# An antibody Fv against a Streptomyces SH3 domain-containing protein

The starting design is an antibody Fv that sits against an SH3 domain-containing protein from Streptomyces, with both its heavy and light chains in contact.

Target: MAVKYYPVAPGYRLNVRSGPSTQYPVVRVLSEGATVPVHCQKPGEWVTGPYGTTRIWDSIAPGQYVSDAYVRTGSDDYVAPRCA

Starting design: VH: QVQLVESGGGVVRPGRSLRLSCAASGFTFSSYAMNWVRQAPGKGLEWVAYISYDGNVKYYRDSVKGRFTISRDDSKNTLYLQMNSLRTEDTAVYYCARGMLLWVGGQYGSRSMDVWGLGTTVTVSS VL: DIVMTQSPLSLSVTPGEPASISCRSSQSSGRGKPHRNLDWYLQKPGHSPQLLIYLVSNRFSGVPDRFSGSGSGTEYTLKISRVEAEDVGVYYCMQGSEPEATFGQGTKLEIK

Co-folded model of the target and the binder:
């Protein structure tokens, strides 16, 4: 399946975590202007960001998660398959 | 303390250029995104341009794209706005504004503007 | 680009009484997600603008707790529970969720 890329919210650096919560270590930091591949999505910690409050987290690579509150998907709902 | 001071405003004819400067002090300039916001006489605020902390991302309002260039020189703690092909509708007070650094939801950033300069006046008239 | 429409454009309030200002976004951008990067600014007469509220509902440092922000979707509200003389000025909402940030047209608050 082709993976869709989405931009990170304008004005933000985005921490990439090893799991779907801010309690997981930051494994890298995306610069402003980044776009991310959303491979799958799963619920995790509730996060409030520029796109609202959500528990949806986006898997952008193996062991790499970002909160959907910072990803401009155009939807408050899931836009990719749920992670296994 | 934290301070932003704009300069470079003046009176010019349409089609000419001006370069605005904003001198920053009292904070680590290179850590912050910066903005220009303008206000025409008797009118409301109008956001003009944004530059990220590292200078790699720039956004402009559509009416100034291609004419204005935002830039920064972190070694001089200075933000710039190069304004080319000036029009009468560019007449305004131009404010320099610092992008607020928020730690919210485990991220740094924001588009909010927490520190503002006093402004510099640009008048474009024939 | 997103148009932010404020209502009312002017309002006159008796000291000690509440005030409410609304800000509505157009549907031209931010599709499917609310504008949580929604700020309120105050410009007092003769002064530069100052940040009051960021991310819809967070008071900026030093802002009195009589100011509160709320909203979701396309509708946002700034409330002042008890207006004081120092609250006079023009209030602006701003969305920053899109690359091009946009302000509302302003609401002038005066004391009756």
């Amino acid at each position: 399946m082709a993976v869709k890329y989405y931009p990170v919210a304008p004005g933000y650096r985005l921490n990439v975590r090893s799991g779907p919560s801010t309690q997981y270590p930051v494994v890298r930091v995306l610069s402003e202007g980044a776009t991310v591949p959303v491979h799958c999505q799963k619920p995790g910690e509730w996060v409030t960001g520029p796109y609202g409050t959500t528990r949806i987290w986006d898997s952008i690579a193996p062991g790499q998660y970002v909160s959907d509150a910072y990803v401009r998907t155009g939807s408050d709902d899931y836009v990719a398959p749920r992670c296994a | 303390q934290v301070q932003l001071v704009e300069s470079g405003g003046g009176v010019v004819r349409p089609g000419r250029s001006l370069r605005l400067s904003c001198a920053a002090s009292g904070f680590t300039f290179s850590s912050y995104a910066m903005n220009w916001v303008r206000q025409a006489p008797g009118k409301g605020l109008e956001w003009v341009a944004y530059i990220s902390y590292d200078g790699n991302v720039k956004y402009y309002r559509d009416s100034v794209k291609g004419r204005f260039t935002i830039s920064r020189d972190d070694s001089k703690n200075t933000l710039y706005l190069q304004m080319n092909s000036l029009r009468t509708e560019d007449t305004a007070v131009y404010y320099c504004a610092r992008g607020m650094l928020l730690w919210v939801g485990g991220q740094y950033g924001s588009r909010s503007m927490d520190v503002w300069g006093l402004g510099t006046t640009v008048t474009v008239s024939s | 680009d997103i148009v932010m429409t404020q209502s009312p454009l002017s309002l006159s309030v008796t000291p000690g009484e509440p005030a409410s200002i609304s800000c509505r976004s157009s549907q031209s951008s931010g599709r499917g997600k609310p504008h949580r990067n929604l700020d309120w600014y105050l410009q007092k007469p003769g002064h530069s603008p100052q940040l009051l509220i960021y991310l819809v509902s967070n008071r900026f440092s030093g802002v009195p707790d009589r100011f509160s922000g709320s909203g979701s979707g396309t509708e946002y509200t700034l409330k002042i529970s008890r207006v004081e003389a120092e609250d006079v000025g023009v209030y602006y909402c701003m969305q920053g969720s899109e690359p091009e940030a946009t302000f509302g047209q302003g609401t002038k608050l005066e004391i009756k």

Numbering is sequential along each chain, and antibody residues are marked heavy or light. Heavy CDR-H3 runs along the target, its backbone hydrogen bonding to G11, R13, N15 and Y70, while CDR-H2 gathers around target E32. Light CDR-L1 covers the target loop from P50 to G52, and CDR-L3 reaches target P10, Y51 and R72.

All structures and binding effects here come from computation rather than experiment. Each candidate is compared with the current lead, initially the starting design.

## 1. Light G32K

Light G32, in CDR-L1, grazes target G74 and D76. With lysine, predicted binding is about the same, and the lead stands. The lysine rests against target G74 and S75, bonding backbone to backbone with G74. Light N37 loses its hydrogen bond to target Y12, which may offset the gain.

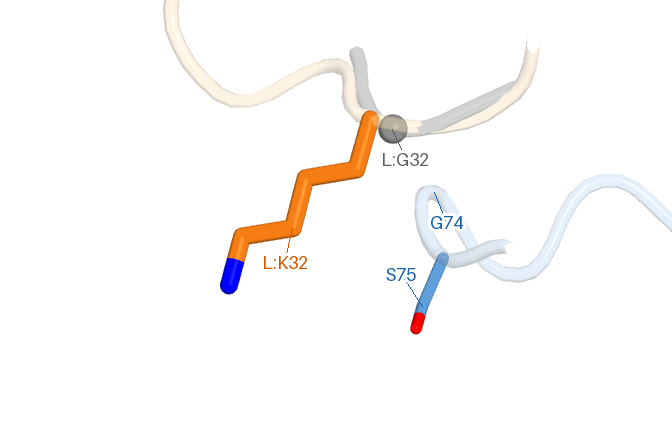
Light G32K beside target G74 and S75, with the old side chain gray, the new one orange and target residues blue. Here and below, any dashes link polar atoms that lie close in one sampled model; the discussion ignores those that don't recur across predictions.

## 2. Heavy G109L

Heavy G109, in CDR-H3, lightly touches target G11 and Y12. Leucine is predicted to impair binding and is dropped. No reliable structure emerges, but the loop may need glycine's small size or backbone freedom.

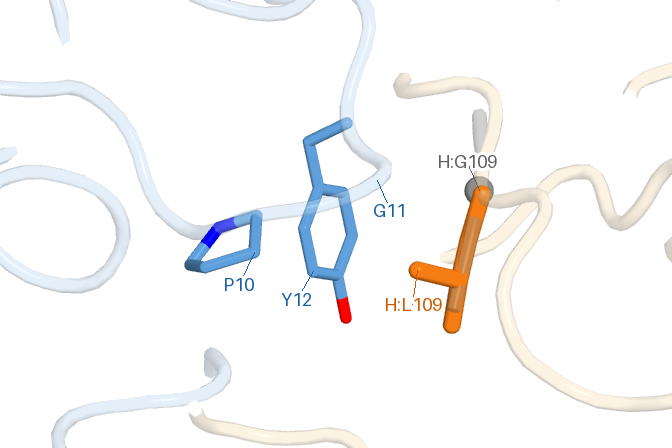
Heavy G109L with target P10, G11 and Y12.

## 3. Light E98N

Light E98, in CDR-L3, forms a salt bridge with target R72. Asparagine leaves the modelled interaction essentially unchanged, so glutamate stays. The amide hydrogen bonds to the same arginine, suggesting that a neutral polar partner suffices.

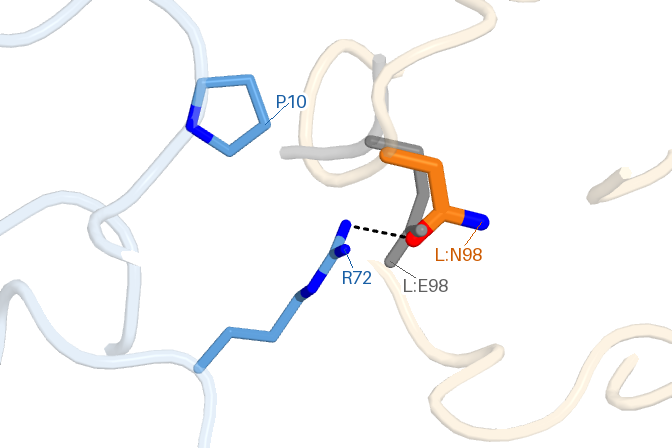
Light E98N with target P10 and R72.

## 4. Light K33M

Light K33, in CDR-L1, lies against target Y51 and S75, forms a salt bridge with D68 and hydrogen bonds to the backbones of D68 and V71. The methionine candidate is roughly level by the score and is not kept. Methionine retains only the Y51 contact, and light P34 loses its own contact with that tyrosine. Perhaps lysine's polar bonds barely repay the cost of shedding water.

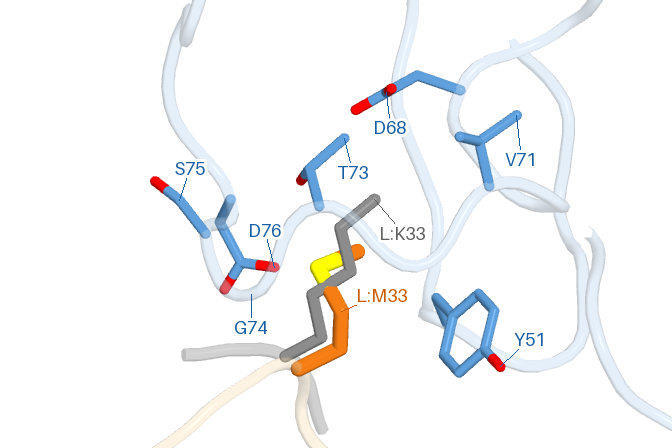
Light K33M with target Y51, D68, V71 and S75.

## 5. Heavy Y50K

Heavy Y50, in CDR-H2, hydrogen bonds to target E32. The lysine candidate is expected to be a weaker binder, and tyrosine stays. Its placement is too uncertain to interpret, but an opposite charge near the glutamate apparently cannot replace the tyrosine.

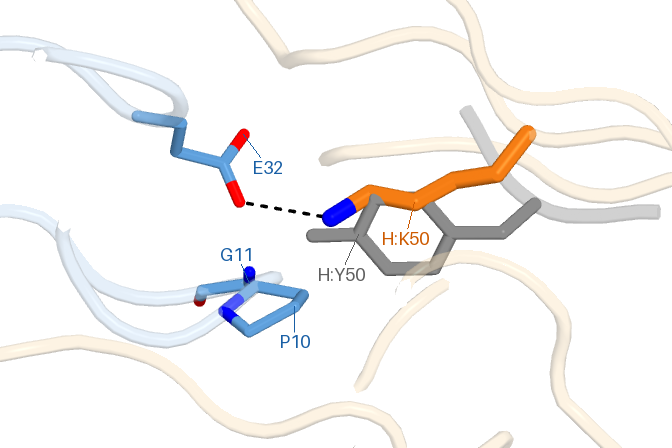
Heavy Y50K with target P10, G11 and E32.

## 6. Light S97V

Light S97, in CDR-L3, hydrogen bonds through its backbone to target Y51. With valine the modelled interaction gets stronger, and this candidate becomes the current lead. Valine sits against Y51 in place of that bond. Nonpolar contact with the ring probably outweighs the losses, which include the light P34 contact with target Y51 and the light N37 bond to target Y12.

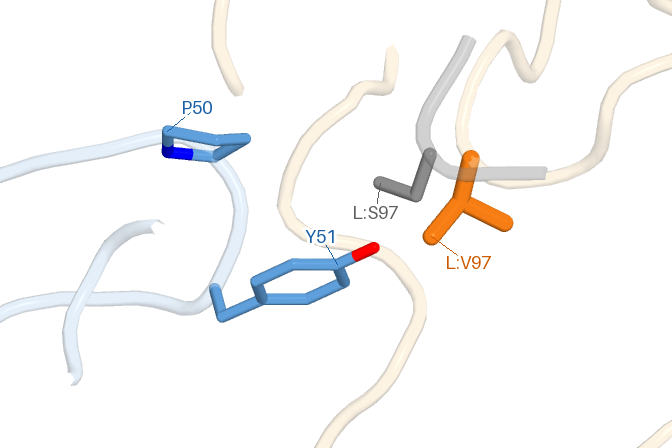
Light S97V with target P50 and Y51.

## 7. Heavy Y108G

Heavy Y108, in CDR-H3, pairs its backbone with that of target R13. Predicted binding is weaker with glycine, so the lead is retained. The backbone bond survives, leaving the result unexplained by contacts. Glycine may make the loop more flexible and costlier to hold in place.

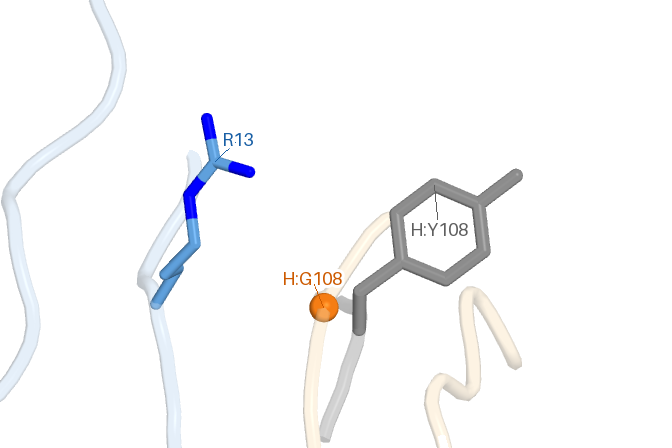
Heavy Y108G with target R13.

## 8. Heavy R111G

Heavy R111, in CDR-H3, lies across target P10 and G11. The glycine candidate is expected to be a far weaker binder and is discarded. No trustworthy pose is available. Removing the long side chain plausibly costs both target contact and support for the loop.

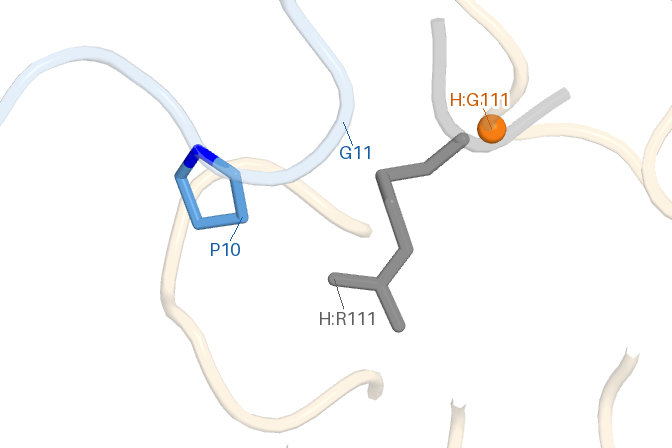
Heavy R111G with target P10 and G11.

## 9. Heavy Y50T

Threonine now replaces heavy Y50, the hydrogen bond partner of target E32. The candidate is inferior by the score and is set aside. Threonine makes no lasting target contact, and the interface shifts: heavy S31, heavy Q107 and light R31 gain contacts, while heavy S110, heavy R111 and light R36 lose some. Together with the lysine result, this suggests that the site favors a hydroxyl held out on a rigid ring.

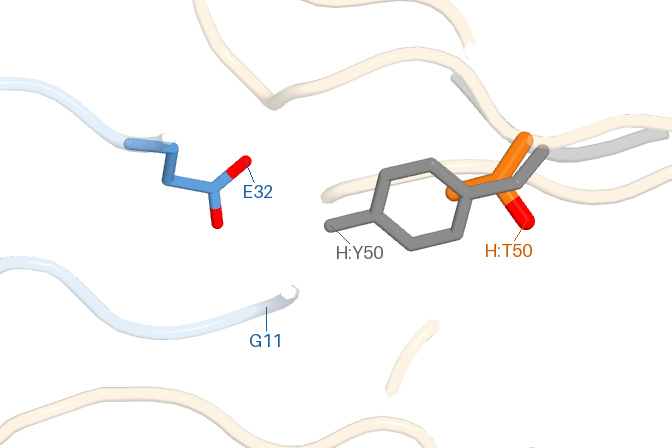
Heavy Y50T with target G11 and E32.

## 10. Heavy L102I

Heavy L102, in CDR-H3, brushes target Y12. Isoleucine makes little difference to predicted binding, and leucine stays. The new residue has no persistent target contact, and light R36 loses touch with target Y51. This marginal position seems to accept either isomer.

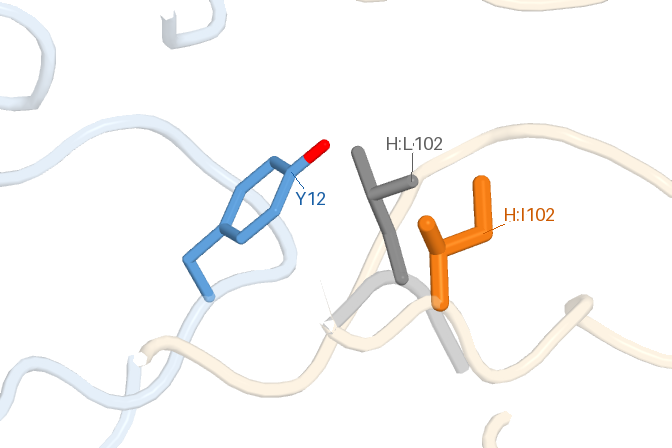
Heavy L102I with target Y12.

## 11. Light G32K

In the current lead, which carries light V97, light G32 only skims target G74. Here lysine is predicted to improve binding and is carried forward. It too only skims G74, and light R36 loses its contact with target Y51, so the contacts offer no explanation. The contrast with candidate 1 suggests that a substitution's value can depend on the surrounding sequence.

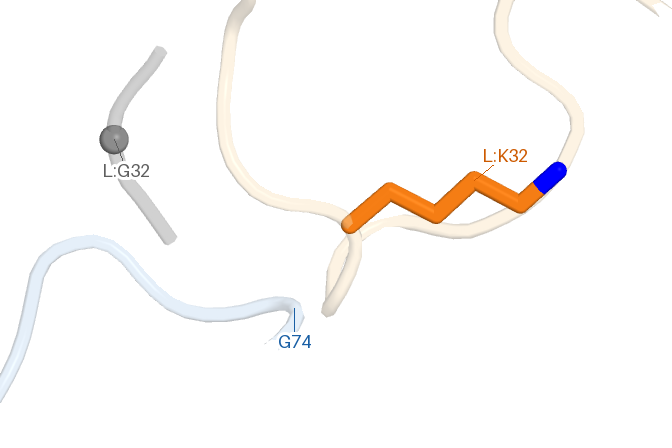
Light G32K with target G74, the old binder laid onto the new pose.

## 12. Heavy Y59W

Heavy Y59, in CDR-H2, rests against target P10. With tryptophan the modelled interaction gets weaker, so tyrosine remains. Tryptophan finds no stable contact, although the heavy S31 backbone gains a hydrogen bond to target R13. Aromatic rings often suit proline, but the larger one may not fit here.

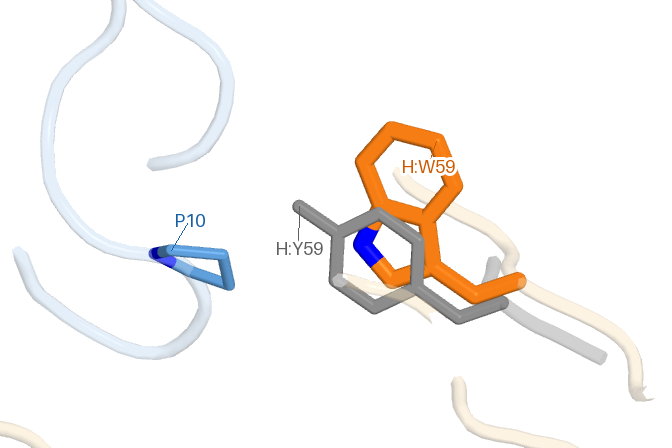
Heavy Y59W with target P10.

## 13. Light R36T

Light R36, in CDR-L1, bonds backbone to backbone with target P50 and touches G52. Predicted binding holds about steady with threonine, which is not adopted. Threonine hydrogen bonds to the backbone of target G49, while light N37 loses contact with target P50. The gain and losses may roughly cancel.

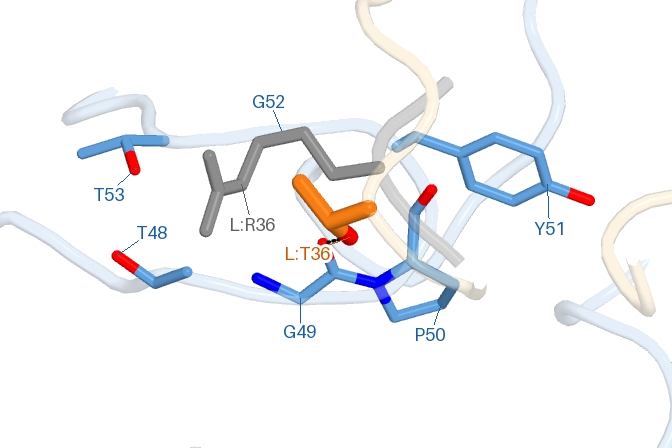
Light R36T with the target loop from T48 to T53.

## 14. Heavy Q107N

Heavy Q107, in CDR-H3, nestles against target L14, N15 and Y70 and hydrogen bonds to the N15 backbone. The asparagine candidate is superior by the score and becomes the current lead. It keeps the hydrogen bond and the L14 and Y70 contacts, though it no longer presses against N15. The shorter amide may make the same bond with less flexibility to give up.

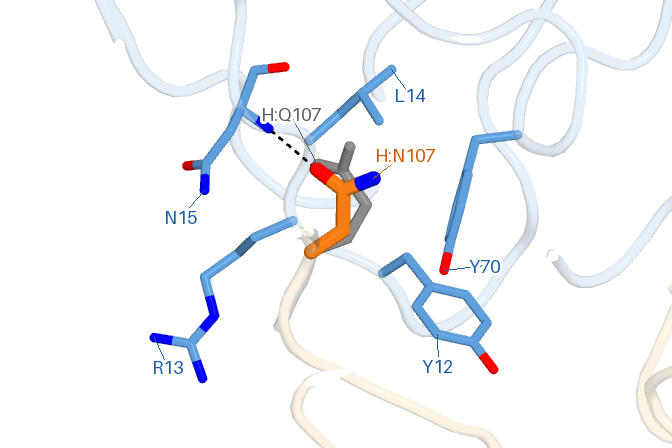
Heavy Q107N with target L14, N15, Y70 and their neighbors.

## 15. Heavy W103Y

Heavy W103, in CDR-H3, makes only glancing contact with target N15 and R17. Predicted binding is stronger with tyrosine, and the substitution is kept. Tyrosine hydrogen bonds to R17, probably because its hydroxyl can accept a bond from arginine, whereas tryptophan's ring nitrogen is a donor.

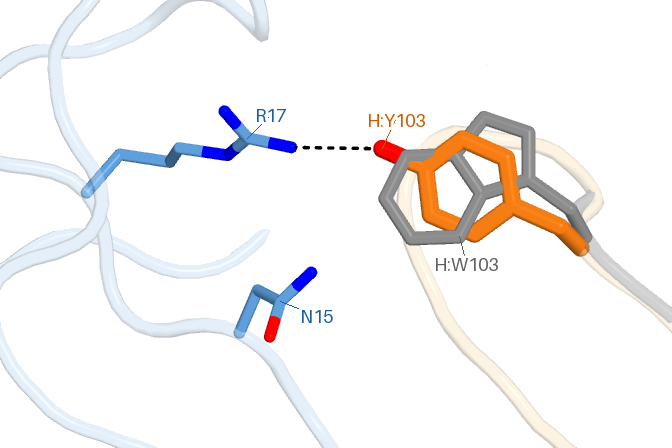
Heavy W103Y with target N15 and R17.

## The final design and what the target favors

The best design of the series carries light G32K and S97V with heavy W103Y and Q107N. It is expected to be a far stronger binder than the start, and its interface is modelled with confidence.

Final design: VH: QVQLVESGGGVVRPGRSLRLSCAASGFTFSSYAMNWVRQAPGKGLEWVAYISYDGNVKYYRDSVKGRFTISRDDSKNTLYLQMNSLRTEDTAVYYCARGMLLYVGGNYGSRSMDVWGLGTTVTVSS VL: DIVMTQSPLSLSVTPGEPASISCRSSQSSGRKKPHRNLDWYLQKPGHSPQLLIYLVSNRFSGVPDRFSGSGSGTEYTLKISRVEAEDVGVYYCMQGVEPEATFGQGTKLEIK

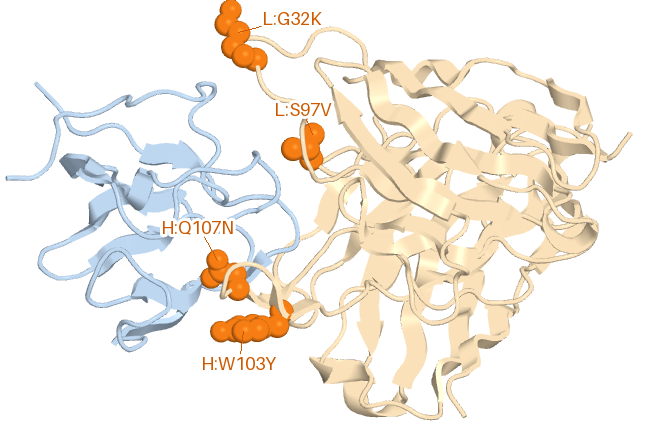
The final complex, with the target pale blue, the binder pale orange and side chains that differ from the start as orange spheres.

The predictions favor a CDR-H3 whose backbone bonds along target G11, R13, N15 and R17. Its preferred side chains are tyrosine at heavy 103 to meet target R17, a short amide at heavy 107 beside target L14 and Y70, and arginine at heavy 111 across target P10 and G11. In CDR-H2, they favor tyrosines at heavy 50 and 59, facing target E32 and P10 respectively.

On the light chain, they favor a small nonpolar residue at 97 against target Y51 and, alongside that valine, lysine at 32, whose backbone bonds to target D76 in the final model. Light 33, 36 and 98 each tolerate the uncharged replacement tried.

The changes to avoid, by these predictions, are glycine at heavy 108 and especially heavy 111, a bulky residue such as leucine at heavy 109, lysine or threonine at heavy 50, and a larger ring at heavy 59.